# Editing an antibody Fv against pyruvate kinase

The target was pyruvate kinase from Bacillota, possibly a single domain of it: MKGIIDRFEENIAVVELENREKIDISRQLLPLEACEGDVVYEENGVFYIDQEETKKNKEDINKLMDNLWE

Starting Fv (each chain numbered sequentially, with H: for heavy, L: for light and no prefix for the target): VH: QVQLQQSGPRLVRPSQTLSLTCAISGDSVSNPRLEWSWIRQSPSRGLEWLGRTYLFYRWYNDYAVSVKSRITVNPDTSRNQFTLQLNSVTPEDTALYYCARSPSLIGRVDPEDGYYWGQGTLVTVSS VL: QSALTQPASVSGSPGQSITISCTGTSSDDRYMDGVNWYQQHPDKAPKVLLYEVSKRPSGVSSRFSGSKSGNTASLTISGLQAEDQADYHCSSLASPTIFVFGGGTKLTVL

Structure prediction before any mutation:
């Protein structure tokens, strides 16, 4: 299971899954350093940050913003 | 109304497998908003969480470290129940065993009505 | 965290307020944000009183309240009544996948 952290609400993280569904995940299950926009994946009930895909997503957004400014 | 009906033997011999069943009415073991747990209680150790099962994208299991090598918790969707199997029991496994329902930590909703405990089954492990 | 510490016993008189503590051992106090409290009368299954530190299920008296500071959660019972005499347990995550219970506290109403 893989998704992107959409937002935090108190003790809940709202995560958008690959199928576009959003689920609530207890913040206690996420890495302490997790932030909005991070790509997370689950293995055996434990969540991890996909650092490579998170970085790539941020780079792709920055490229789009640069092109809009021309 | 939700009810958890426990069944299983009350006397088990050392080295055998302890097997208990928790039948669910008023809800579904496959409800993705809920988790299904076994907990036991003894005078010497108090309440001990043993493990859980829940359905998210697949069936998941988590077990307490102290019993992880001997425990299995299985859902049975056709009978709407879940079971505990604890292998290689010793007299130290003598306890009052509870099944319980709780809100899921993954895909959860407001947990206000999510908590329910069975009435318990006293299991004695002796020769 | 690997253990939750509760006092073994607490006592109070009718009408008083009492507090029961539940202290974790982890340097990361986020697991205490999920603390639940349970009331257990003799020969009965535990019943949840509070969840997520301070949230009260429908049907639980507002005399029961909860709070947390760092690694210590507290259950406060105000206006103590005879029927409050019971065992009280706390629980929390010990890791992302493992739950633990405290040792329990016996409340005696004098």
């Amino acid at each position: 299971m893989k998704g992107i952290i959409d937002r935090f609400e108190e003790n809940i993280a709202v995560v958008e899954l690959e199928n576009r569904e959003k689920i609530d995940i207890s913040r206690q299950l996420l890495p302490l350093e997790a932030c909005e926009g991070d790509v997370v994946y689950e293995e055996n009930g434990v969540f991890y940050i996909d650092q490579e895909e998170t970085k790539k997503n941020k780079e792709d957004i920055n490229k789009l913003m640069d092109n809009l400014w021309e | 109304q939700v009810q958890l009906q426990q069944s299983g033997p009350r006397l088990v011999r050392p080295s055998q497998t302890l097997s208990l069943t928790c039948a669910i009415s008023g809800d579904s073991v496959s409800n993705p908003r809920l988790e299904w747990s076994w907990i036991r209680q003894s005078p010497s150790r108090g309440l001990e969480w043993l493990g859980r099962t829940y359905l998210f994208y697949r069936w998941y299991n988590d077990y307490a470290v102290s019993v992880k090598s001997r425990i299995t918790v299985n859902p049975d969707t056709s009978r709407n129940q879940f079971t505990l199997q604890l292998n290689s029991v010793t007299p130290e496994d003598t306890a009052l065993y509870y099944c319980a329902r709780s809100p899921s930590l993954i895909g959860r909703v407001d947990p206000e009505d999510g908590y329910y405990w069975g009435q318990g089954t006293l299991v004695t492990v002796s020769s | 965290q690997s253990a939750l510490t509760q006092p073994a016993s607490v006592s109070g008189s009718p009408g008083q307020s009492i507090t029961i503590s539940c202290t974790g051992t982890s340097s990361d106090d986020r697991y205490m944000d999920g603390v639940n409290w349970y009331q257990q009368h003799p020969d009965k299954a535990p019943k949840v009183l509070l969840y997520e530190v301070s949230k009260r299920p429908s049907g639980v008296s507002s005399r029961f309240s909860g709070s947390k500071s760092g690694n210590t959660a507290s259950l406060t019972i105000s206006g103590l009544q005879a029927e409050d005499q019971a065992d009280y347990h706390c629980s929390s995550l010990a890791s992302p996948t493992i739950f633990v219970f405290g040792g329990g506290t016996k409340l005696t109403v004098l």

All structures and outcomes below were computed predictions, and none was confirmed by experiment.

## 1. H:Y60H

The first edit put histidine in place of H:Y60, a CDR-H2 tyrosine that hydrogen-bonded to E42 and lay against E42, N44 and G45. The candidate came out ahead of the starting design in the prediction and became the current lead.

Histidine kept only the N44 contact. Elsewhere H:F56 reached E42, while L:R30 hydrogen-bonded to the P31 backbone and approached the like-charged R27. The smaller ring may have let the Fv settle differently, outweighing the lost hydrogen bond.

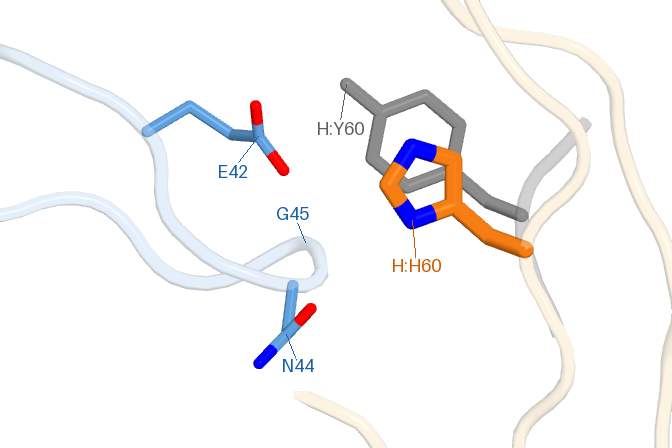
H:Y60H beside E42, N44 and G45, with the old side chain gray, the new one orange and target residues blue. Dashes in these pictures mark polar contacts in a single prediction; some don't hold up in repeat predictions, and the text doesn't count them.

## 2. H:Y54V

H:Y54, also in CDR-H2, only grazed G45 before it was changed to valine. This candidate was predicted to bind far more weakly than the current lead and was dropped.

No reliable binding pose emerged. So slight a contact does not explain the loss; the tyrosine may instead have supported the shape of the binding loops.

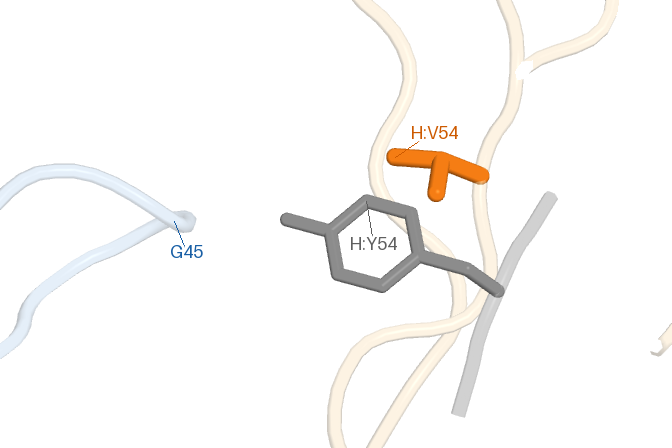
H:Y54V with target residue G45.

## 3. H:Y54N and H:I106V

The same tyrosine became asparagine, while H:I106, which rested on L29 and F47 from CDR-H3, was shortened to valine. The pair fell far behind in the prediction, and neither edit was kept.

The Fv could not be placed with confidence. Losing the tyrosine again might have been enough, so the cost of trimming H:I106 remained unknown.

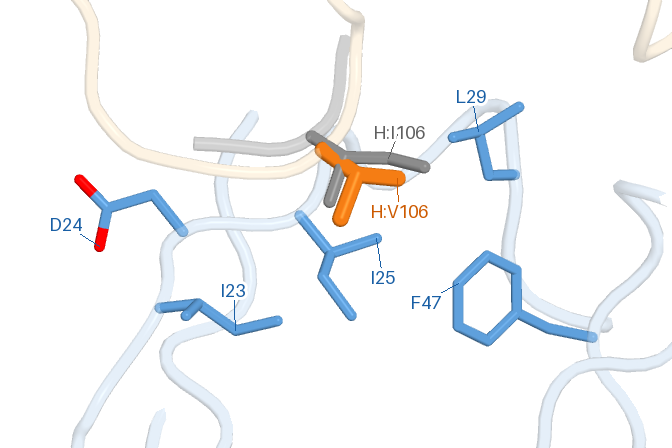
H:I106V among target residues I23, D24, I25, L29 and F47.

## 4. H:R33H and H:G107A

Histidine replaced H:R33, a CDR-H1 residue without a consistent target contact, and alanine replaced H:G107 in CDR-H3, whose backbone hydrogen-bonded to that of D24. Predicted to bind more tightly, this candidate became the current lead with both edits.

H:A107 kept the bond and added packing against I23, while H:H33 still had no lasting partner. H:R108 gained a backbone bond with D24 and contact with S26, and L:R30 lost its P31 bond and its charge clash with R27. The alanine methyl plausibly steadied the loop along the target strand, but neither edit was tested alone.

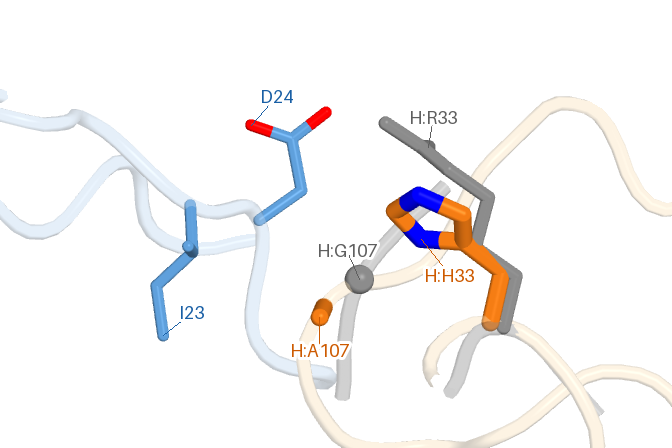
H:G107A and H:R33H, with target residues I23 and D24.

## 5. L:R30I

In CDR-L1, L:R30 hydrogen-bonded to the backbones of R27 and L30, bonded to Q28 through its own backbone, and leaned on L32. With isoleucine there, the candidate came out behind in the prediction, so arginine stayed.

Isoleucine retained the Q28 bond and packed against Q28 and L32, and H:F56 picked up F47. A hydrocarbon side chain cannot hydrogen-bond to the target backbone, and it probably suited this partly polar site less well.

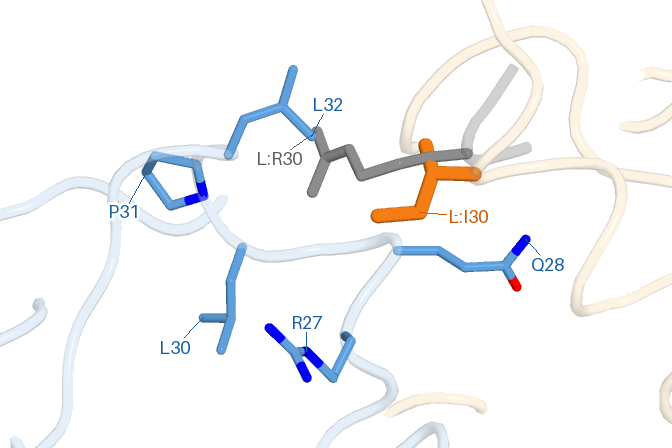
L:R30I near target residues R27, Q28, L30 and L32.

## 6. L:R30F

Phenylalanine was tried next in place of the same arginine, with its contacts to R27, Q28, L30 and L32. Predicted binding was much weaker, and the edit was discarded.

There was no dependable pose to inspect. A rigid, nonpolar ring may have been hard to accommodate beside the target's backbone polar groups.

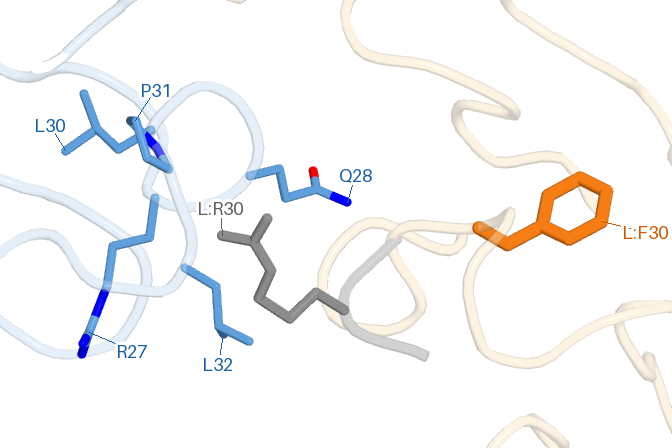
L:R30F laid onto the earlier design's pose, near R27, Q28, L30 and L32.

## 7. H:V109I

H:V109 in CDR-H3, which made no persistent target contact, was enlarged to isoleucine. The prediction hardly moved, and the current lead stood.

Isoleucine did not engage the target either, so its extra carbon presumably had nothing to contribute.

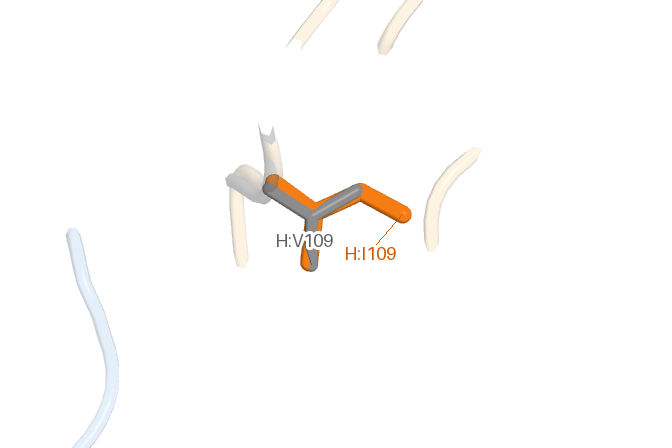
H:V109I, with no target residue close enough to be drawn.

## 8. H:R108I

The neighboring H:R108 shared a backbone hydrogen bond with D24 and lay against D24 and S26. Changing it to isoleucine put the candidate ahead in the prediction, and the edit was carried forward.

Isoleucine preserved those contacts and added I25. Its compact, branched side chain probably fitted the strand more snugly, and β-branched residues also tend to favor the extended backbone that strand pairing requires.

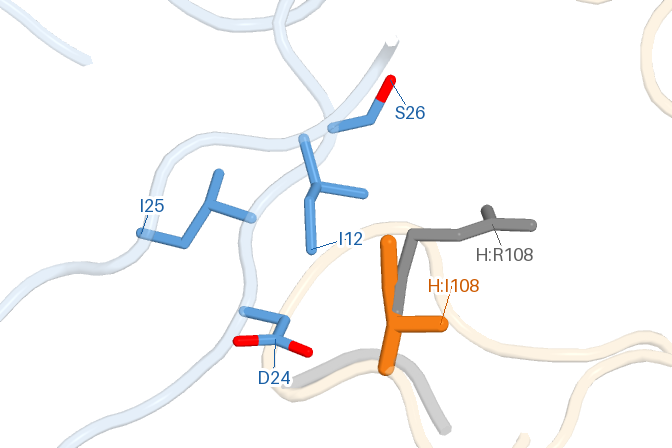
H:R108I with target residues I12, D24, I25 and S26.

## 9. L:L93D

Aspartate replaced L:L93, a CDR-L3 leucine that sat against Q28. The candidate came out far behind the current lead in the prediction and was set aside.

Aspartate still packed against Q28 and even hydrogen-bonded to it, so the contacts alone did not account for the drop. A likely cost was stripping water from a charged group, which a hydrogen bond to a neutral partner seldom repays.

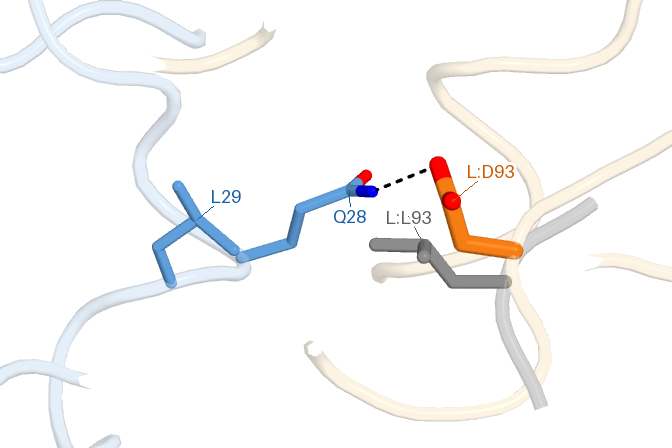
L:L93D beside target residues Q28 and L29.

## 10. L:R30Q

In the current lead, L:R30 hydrogen-bonded only to the backbone of the target's L30. Exchanging it for glutamine left predicted binding about the same, and arginine was retained.

Glutamine gave up that bond and rested on L32. Set beside isoleucine and phenylalanine, this suggested that a flexible, polar side chain mattered more than positive charge or any particular bond.

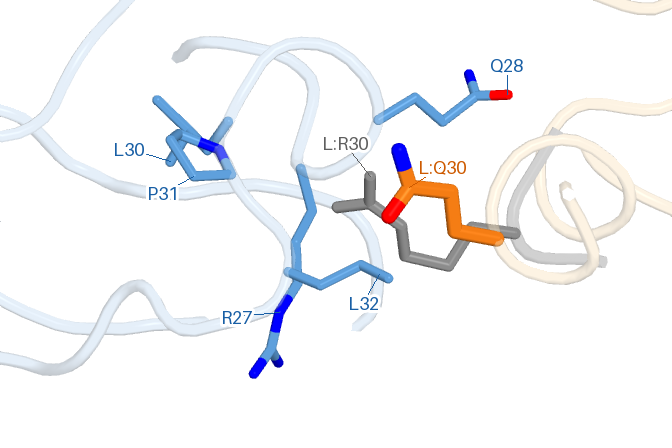
L:R30Q near target residues R27, Q28, L30 and L32.

## 11. H:Y57L

H:Y57 in CDR-H2, which lay across M1 and L17, became leucine. Candidate and current lead were roughly level in the prediction, so the edit was not adopted.

Leucine reached M1 but no longer L17, hinting that the L17 contact was worth little.

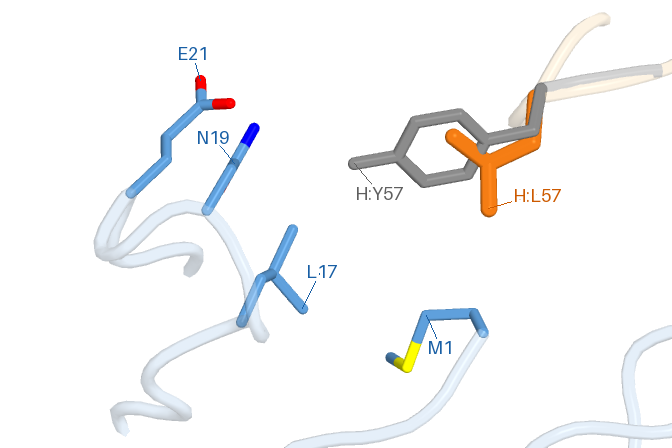
H:Y57L with target residues M1, L17, N19 and E21.

## 12. H:F56M and L:R30Y

Methionine replaced H:F56, the CDR-H2 ring against M1, I23 and E42, and tyrosine replaced L:R30, which bonded to the target backbone at L30. The pair was predicted to bind far more weakly and went no further.

No trustworthy pose was found. The result echoed the earlier aromatic edit at L:R30, although losing the H:F56 ring could also have contributed, and the effects could not be separated.

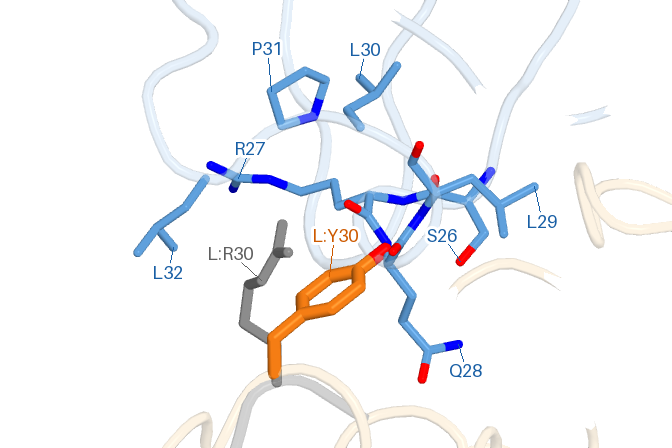
L:R30Y laid onto the earlier design's pose, beside target residues S26 through L32.

## 13. L:D33S

L:D33 in CDR-L1, which just brushed N11 and Q28, was changed to serine. Predicted binding was essentially unchanged, and the current lead remained.

Serine made the same glancing contacts, so the negative charge seemed neither to help nor to hinder.

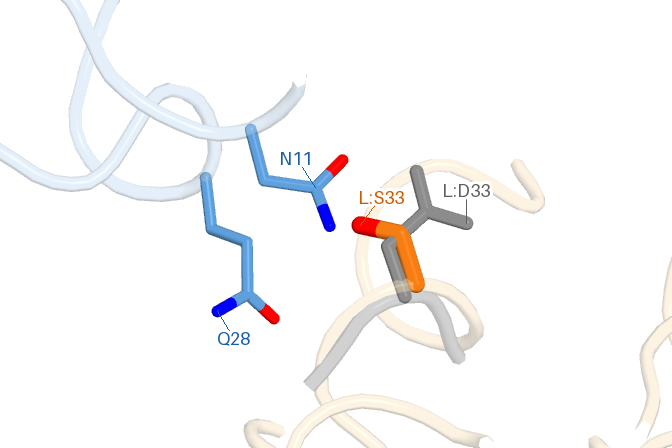
L:D33S near target residues N11 and Q28.

## 14. H:Y57F

This edit removed the hydroxyl from H:Y57, leaving the ring that met M1 and L17. The candidate came out about even in the prediction and was not taken up.

Phenylalanine held both contacts, and the hydroxyl appeared dispensable.

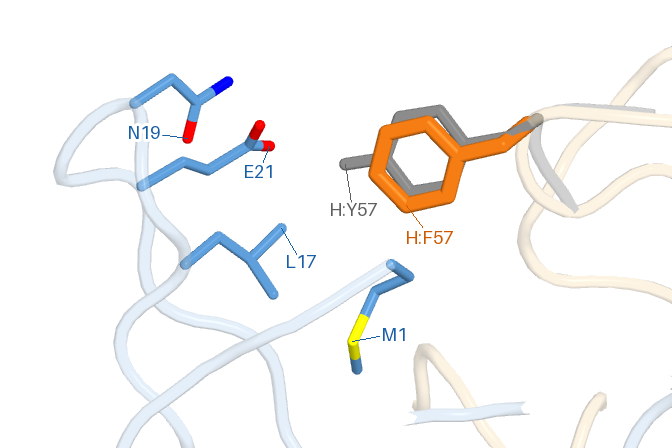
H:Y57F beside target residues M1, L17, N19 and E21.

## 15. H:L105A

H:L105 in CDR-H3 nestled against S26 and L29 and shared a backbone hydrogen bond with S26. Cutting it back to alanine sent the candidate far behind in the prediction, so leucine stayed.

Alanine scarcely reached either residue. The S26 backbone bond passed to H:I106, H:A107 lost its I23 contact and D24 bond, and H:I108 stopped packing against D24, although H:F56 gained F47. The leucine side chain had probably anchored the loop in register with the target strand.

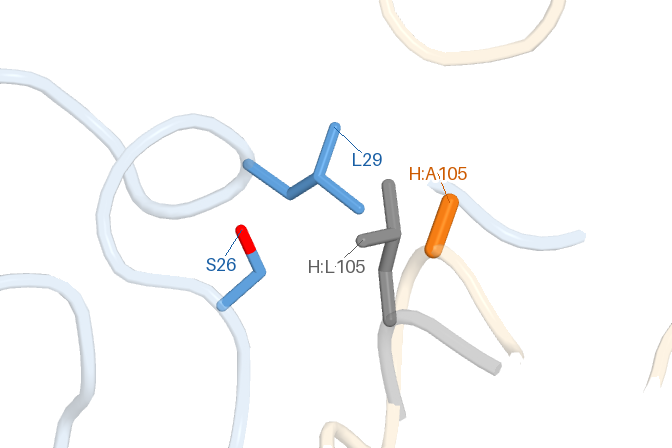
H:L105A with target residues S26 and L29.

## 16. H:Y57N

The smaller, polar asparagine replaced H:Y57 over M1 and L17. The prediction showed no real difference, and the current lead was kept.

Only a faint touch on M1 survived, which suggested that this position did not need a hydrophobic side chain.

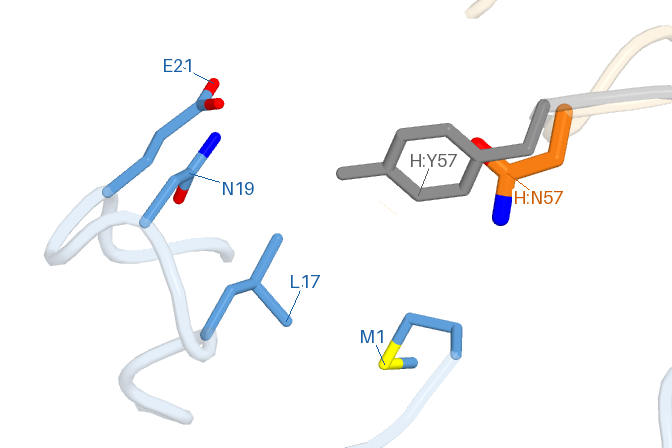
H:Y57N near target residues M1, L17, N19 and E21.

## 17. H:Y57S

Serine, smaller still, took the place of the same tyrosine against M1 and L17. This candidate was predicted to bind about as tightly as the current lead and did not displace it.

Serine had no regular contact with the target. The tyrosine's packing apparently added little, a reminder that a visible contact need not be an important one.

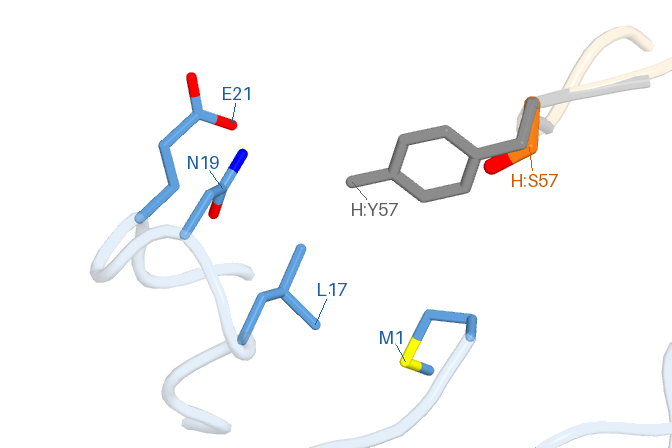
H:Y57S with target residues M1, L17, N19 and E21.

## 18. H:A107R and H:I108R

Arginine replaced both H:A107, which touched I23, and H:I108, which lay along D24, I25 and S26; each also shared a backbone bond with D24. The pair finished roughly level in the prediction, and neither edit was carried forward.

Both backbone bonds persisted. H:R107 kept I23 and formed a salt bridge with E21, while H:R108 lost I25 and S26. Since isoleucine had earlier outperformed arginine at H:108, the salt bridge may have offset the reversal, though H:A107R was never tried alone.

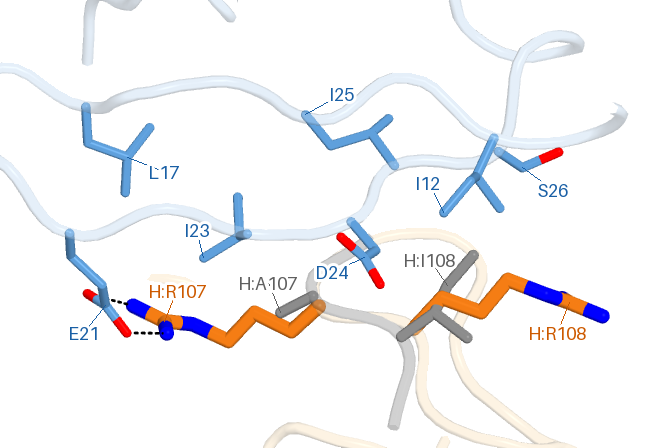
H:A107R and H:I108R along target residues E21, I23, D24, I25 and S26.

## The resulting design

Candidate 8 was the best overall, combining H:R33H, H:Y60H, H:G107A and H:R108I. It came out far ahead of the starting design in the prediction, and its interface was modelled with moderate confidence.

Final sequence: VH: QVQLQQSGPRLVRPSQTLSLTCAISGDSVSNPHLEWSWIRQSPSRGLEWLGRTYLFYRWHNDYAVSVKSRITVNPDTSRNQFTLQLNSVTPEDTALYYCARSPSLIAIVDPEDGYYWGQGTLVTVSS VL: QSALTQPASVSGSPGQSITISCTGTSSDDRYMDGVNWYQQHPDKAPKVLLYEVSKRPSGVSSRFSGSKSGNTASLTISGLQAEDQADYHCSSLASPTIFVFGGGTKLTVL

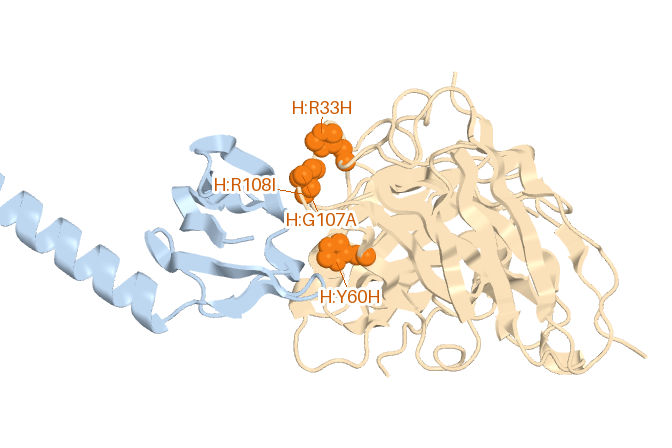
The whole final complex, with the target pale blue, the binder pale orange and side chains that differ from the start as orange spheres.

## What this target wanted from a binder

The predictions favored a CDR-H3 paired backbone to backbone with the target strand at D24 and S26, supported by nonpolar side chains. Leucine at H:105 appeared to be the anchor, and isoleucine suited H:108 better than arginine. H:I106 covered L29 and F47, and H:A107 reached I23, although neither position was edited alone.

Around this core, the predictions preferred histidine to tyrosine at H:60, leucine to aspartate at L:93 against Q28, and a flexible polar residue, arginine or glutamine, at L:30. They also supported keeping H:Y54 despite its slight contact and, less certainly, H:F56. H:57 tolerated every replacement tried, and the edits at H:109 and L:33 made little difference.

The changes to avoid, by these predictions, were shrinking H:L105, swapping H:Y54 for a small residue, placing a negative charge at L:93, and putting a hydrophobic or aromatic side chain at L:30.